Refining a minibinder against an archaeal lipoate-protein ligase

The target was an archaeal lipoate-protein ligase, or possibly one domain of it, and the binder was a helical protein of 82 residues.

Target sequence: MIGTASEKVPGGKLVRVKLNFDNGKIFSAAITGDFFIHPEDKINELEEIFIGKSIFFEKADMLKLLEGIVEKHDMKLVGITPEYIVKIAKDAIAAGTEKSMQDEAEKKKKENS

Starting binder: SKLEEFAKKIKKYVEVLKEIALEDEERGLIFAEKIVTLIYVFTSNNPELFPRPPTPKELREIKRRARRRLRKIVREYAALNQ

The site ran along the target's helical surface from K87 to N112, with nonpolar residues such as A94, M101 and A105 set among lysines and glutamates. Beside it lay the target's loop from I55 to E58, followed by K59. The binder's first two helices covered most of the site, and its third reached the loop. Every structure and binding effect described here was computed, and none was measured experimentally.

The first variant combined I35->L in helix 2, where isoleucine packed on target M101, with K63->R in helix 3, where lysine only grazed target F56. It was predicted to strengthen binding and became the running best. Leucine kept the M101 contact, and arginine settled against F56. Its flat guanidinium group may suit an aromatic ring, although the two mutations were not tested separately.

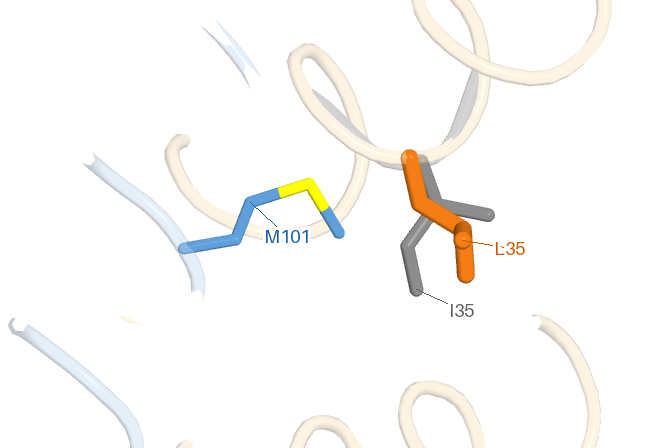
I35->L is shown beside target M101, with the old side chain in gray, the new one in orange and the target in blue. Each close-up shows one of several predicted models, with close polar atoms joined by dashes; a bond that most other predictions lack is treated as absent in the text.

R27->K was then paired with R63->A. Binder R27, in helix 2, formed salt bridges with target E104 and E111 near the like-charged K107, while R63 rested on target F56. This variant was predicted to weaken binding. Neither replacement held a steady contact, and binder L59 also left F56. Thinner packing on that ring may have contributed, and keeping a positive charge at position 27 did not preserve the bridges.

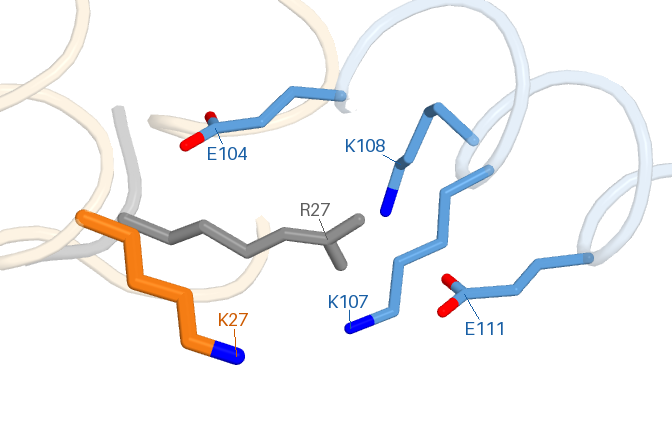
R27->K is shown with target E104, K107, K108 and E111.

Another variant replaced the same bridging arginine through R27->Y and added L59->I, at a helix 3 leucine that touched target F56. Binding was predicted to weaken sharply. Tyrosine found no stable partner, isoleucine still reached F56, and binder I20 lost target E104. These contacts did not clearly account for so large a drop.

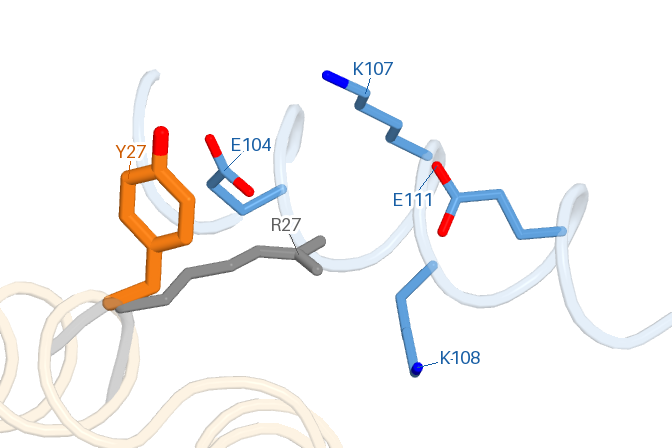
R27->Y is shown with target E104, K107, K108 and E111.

K9->M changed a helix 1 lysine that made a salt bridge with target E98, and L38->M changed a helix 2 leucine lying on target A94, E98 and M101. Predicted binding stayed about the same, so the running best was kept. Binder M9 scarcely reached E98, and binder Y13 lost its hydrogen bond to that residue. Binder M38 retained the leucine's partners and added target T97, so its flexible nonpolar chain may have offset the polar losses.

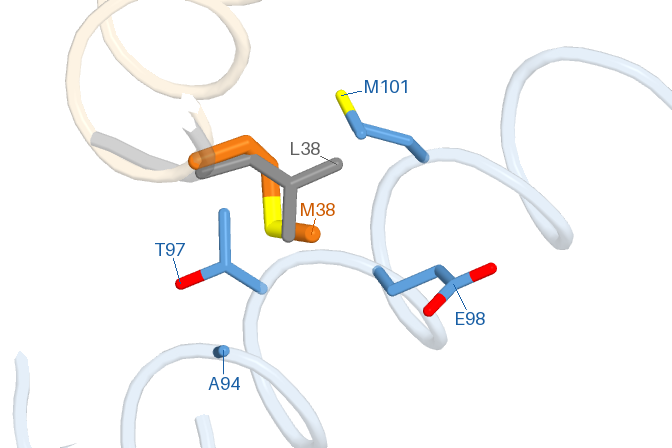
L38->M is shown with target A94, T97, E98 and M101.

K9->V and Y13->T altered both helix 1 partners of target E98: the bridging lysine, and a tyrosine that hydrogen-bonded to E98 while packing on it and on target M101. The pair was predicted to weaken binding greatly. Valine made no steady contact, and threonine only brushed M101. These short, branched side chains probably could not span the gap, and both are also less favorable in a helix.

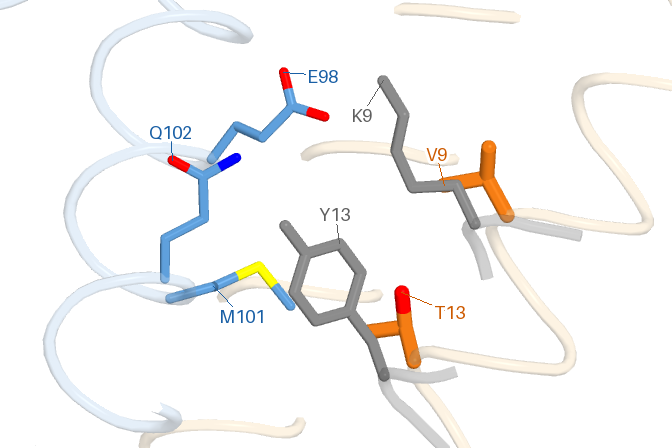
Y13->T and K9->V are shown with target E98, M101 and Q102.

R27->E reversed the charge facing target E104 and E111, while R63->M replaced the arginine on target F56. The prediction was for weaker binding. Methionine still packed on F56, but the new glutamate sat near E104, which binder I20 no longer touched. Repulsion between the acids was a plausible cause, though the methionine could have shared responsibility.

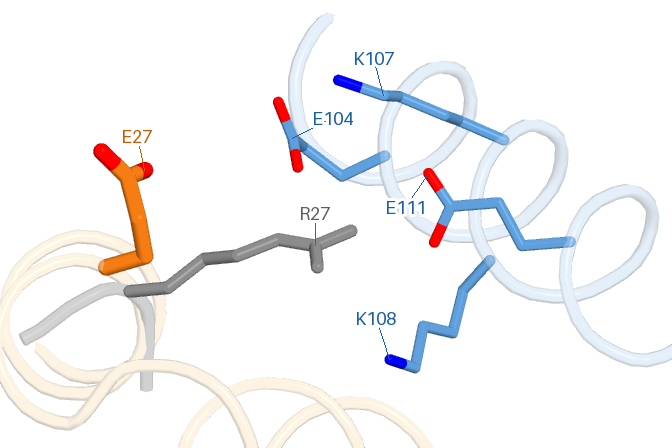
R27->E is shown with target E104, K107, K108 and E111.

In helix 1, V16->S changed a valine resting on target A105, and E19->I changed a glutamate that lay against target K108 and hydrogen-bonded to N112. Together they were predicted to weaken binding. Serine hardly met A105, and isoleucine kept K108 but could not make the hydrogen bond. Binder L38 also lost target E98 and M101, suggesting a looser fit beyond the mutated positions.

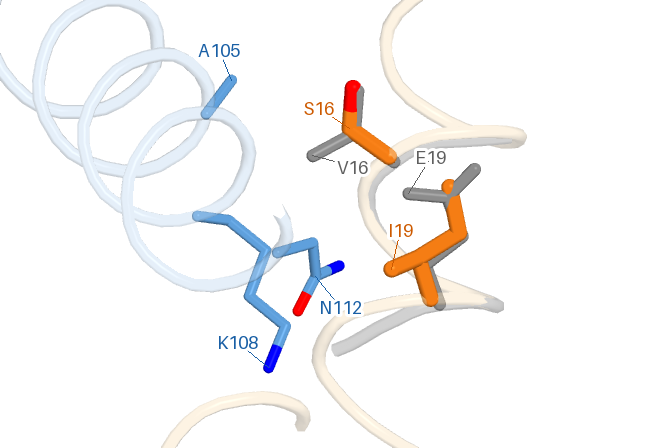
E19->I and V16->S are shown with target A105, K108 and N112.

F31->V and T37->D both lay in helix 2, where phenylalanine covered target M101 and E104, and threonine touched target F56 and T97. Here the predicted effect was a weakening of binding. Valine kept the same partners with a smaller side chain, while aspartate retained only F56. Reduced nonpolar coverage, or the cost of placing a charge against an aromatic ring, could have been responsible.

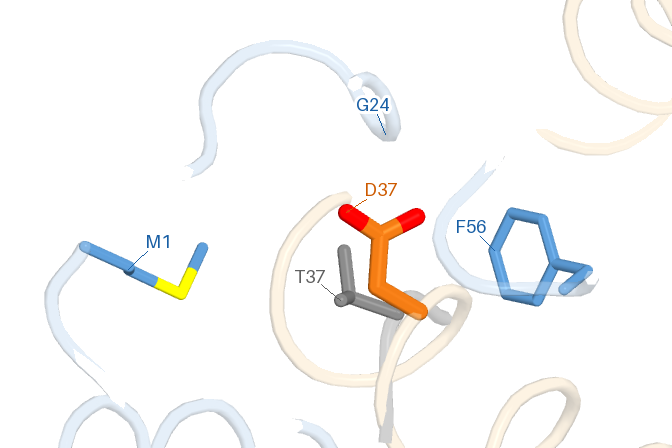
T37->D is shown with target M1, G24 and F56, with the old binder laid onto the new pose.

Y13->F removed the hydroxyl that hydrogen-bonded to target E98, and V16->L enlarged the side chain on target A105. Binding was predicted to be essentially unchanged, and neither mutation was adopted. Phenylalanine still packed on target E98 and M101, while leucine touched both A105 and K108. The ring at position 13 therefore seemed more important than its hydroxyl, unless the leucine masked a loss.

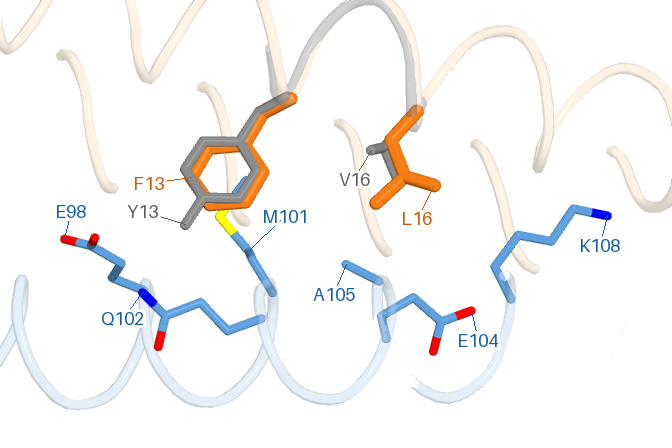
Y13->F and V16->L are shown with target E98, M101, Q102, E104, A105 and K108.

R27->K, at the arginine bridging target E104 and E111, was next combined with N45->W. That helix 2 asparagine hydrogen-bonded to target K59, D91 and the backbone of K87, and packed on K87 and K90. A large loss of binding was predicted. Binder K27 again had no steady partner. Tryptophan lay against target K59, V86, K87 and K90 but made none of the hydrogen bonds, suggesting that bulk was a poor substitute for an amide in this polar spot.

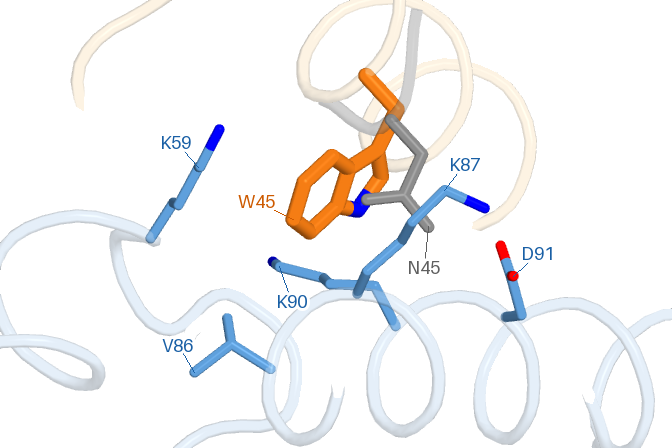
N45->W is shown with target K59, V86, K87, K90 and D91.

E23->K replaced a helix 1 glutamate that formed a salt bridge with target K108 while sitting near E111. It came with T55->R, at a binder loop residue that just grazed target E58. The variant was predicted to weaken binding. Arginine remained equally marginal, and the new lysine gained a hydrogen bond to target N112 but lay against K108. Turning an attractive pair into a repulsive one probably outweighed that gain.

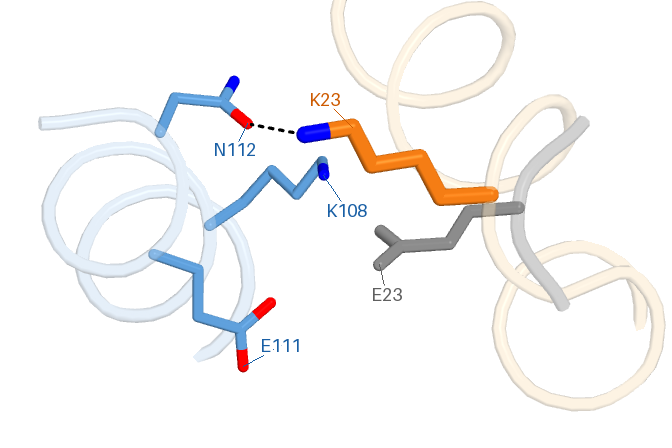
E23->K is shown with target K108, E111 and N112.

K34->E changed a helix 2 lysine that touched target M1, T97, S100 and M101 and hydrogen-bonded to S100. Alongside it, P56->A changed a helix 3 proline resting on target E58. Little change in binding was predicted, and the running best stood. Glutamate kept the S100 hydrogen bond and the packing on T97 and M101, while alanine's backbone hydrogen-bonded to E58. With those partners uncharged, the sign of the charge at position 34 apparently mattered little.

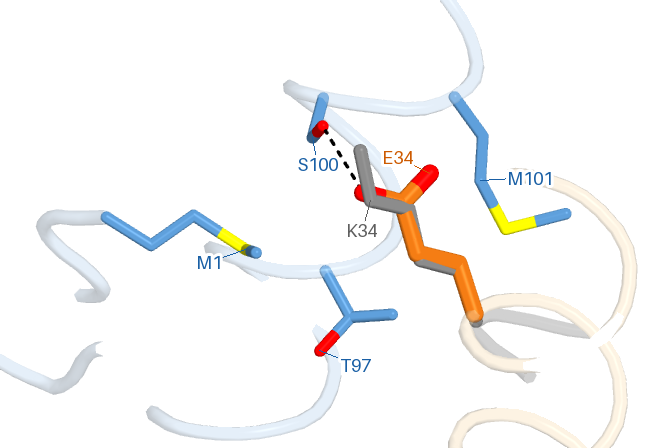
K34->E is shown with target M1, T97, S100 and M101.

E19->D shortened the acid that touched target K108 and hydrogen-bonded to N112. Its companion, S44->E, replaced a helix 2 serine whose backbone hydrogen-bonded to target K59. This combination was predicted to strengthen binding and became the running best, with L35 and R63 carried along. Aspartate preserved the old contacts, while glutamate packed on target K59 and K90 and formed a salt bridge with K90. In helix 3, binder R60 gained a bridge to target E58 as P56 and L59 lost their contacts. An acid between two lysines offered the likeliest explanation, though its effect was not isolated.

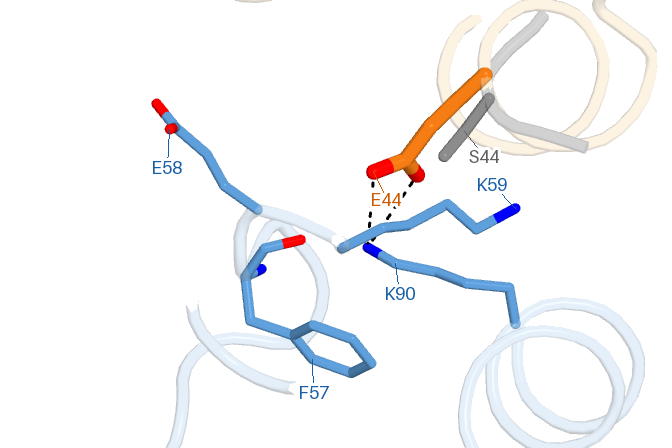
S44->E is shown with target F57, E58, K59 and K90.

E44->D shortened that new partner of target K90, and N45->F replaced the amide bonded to target K59, K87 and D91. Binding was predicted to become much weaker. Aspartate kept the K90 salt bridge, whereas phenylalanine packed on target K59, K87, K90 and D91 without hydrogen-bonding. As with tryptophan, a ring probably covered polar groups that it could not satisfy.

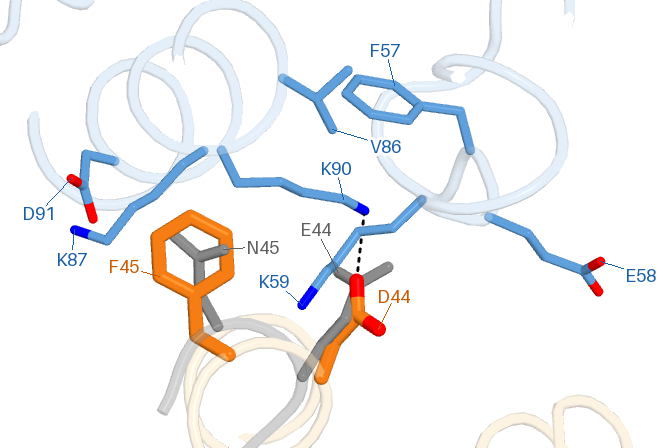
N45->F and E44->D are shown with target F57, E58, K59, V86, K87, K90 and D91.

R27->A removed the side chain bridging target E104 and E111, while N45->Q lengthened the amide among target K59, K87 and D91. Predicted binding remained roughly level, so the variant was not taken forward. Glutamine reproduced the asparagine's hydrogen bonds, supporting the value of an amide there. Alanine made no steady contact. The R27 bridges were thus either dispensable or compensated by glutamine, and their loss alone could not be assumed to explain the earlier declines.

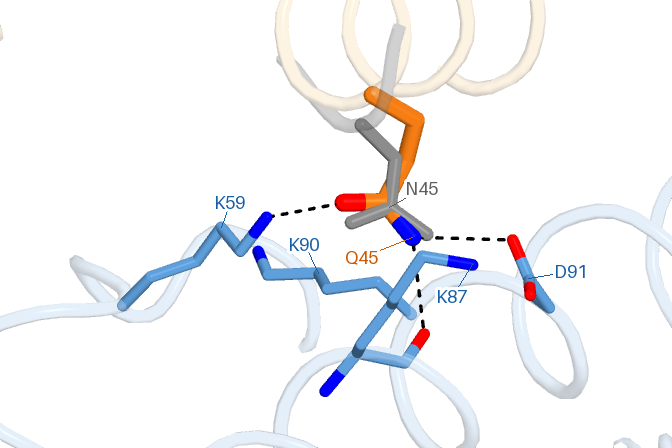
N45->Q is shown with target K59, K87, K90 and D91.

I20->K put a charge in place of a helix 1 isoleucine packed on target E104 and K108. T37->Y enlarged a threonine that touched target I55, F56 and T97. The pair was predicted to weaken binding substantially. Lysine only skimmed E104, while tyrosine packed on target I55, F56, I93 and A94 and hydrogen-bonded to the I55 backbone. Binder D19 lost its hydrogen bond to target N112, and binder R27 its bridge to target E104. Lost isoleucine packing, or a shift forced by the large ring, may have outweighed the new contacts.

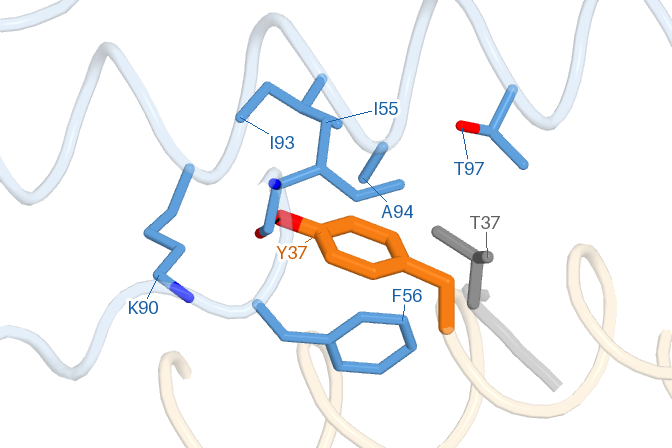
T37->Y is shown with target I55, F56, K90, I93, A94 and T97.

The best design overall carried E19->D, I35->L, S44->E and K63->R. It had a confidently modelled interface and was predicted to bind far more strongly than the starting binder.

Final binder: SKLEEFAKKIKKYVEVLKDIALEDEERGLIFAEKLVTLIYVFTENNPELFPRPPTPKELREIRRRARRRLRKIVREYAALNQ

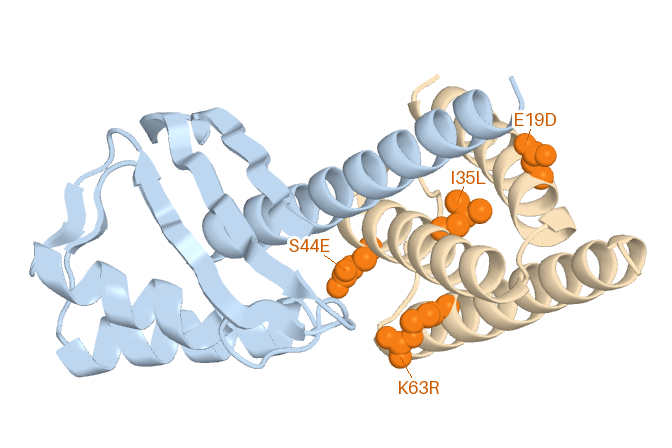
The whole final complex is shown with the target in pale blue, the binder in pale orange and the side chains that differ from the start as orange spheres.

Because mutations came in pairs, preferences at single positions remained inferences. The predictions favored nonpolar coverage of the target's helical face: an aromatic ring at binder position 13, F31, L35 and leucine or methionine at 38 around target M101, with valine or leucine at 16 and isoleucine at 20 farther along. Near target F56, they favored a modest, uncharged side chain at binder position 37 and arginine at 63.

At the polar ends, the predictions favored an amide at binder position 45 for target K59, K87 and D91, glutamate at 44 for target K90, and acids at 19 and 23 near target K108 and N112. Binder positions 9, 27, 34 and 56 each tolerated at least one substitution. The changes to avoid, on these predictions, were aromatic rings at 45, short side chains at 9 and 13 together, and like charges facing target E104 or K108.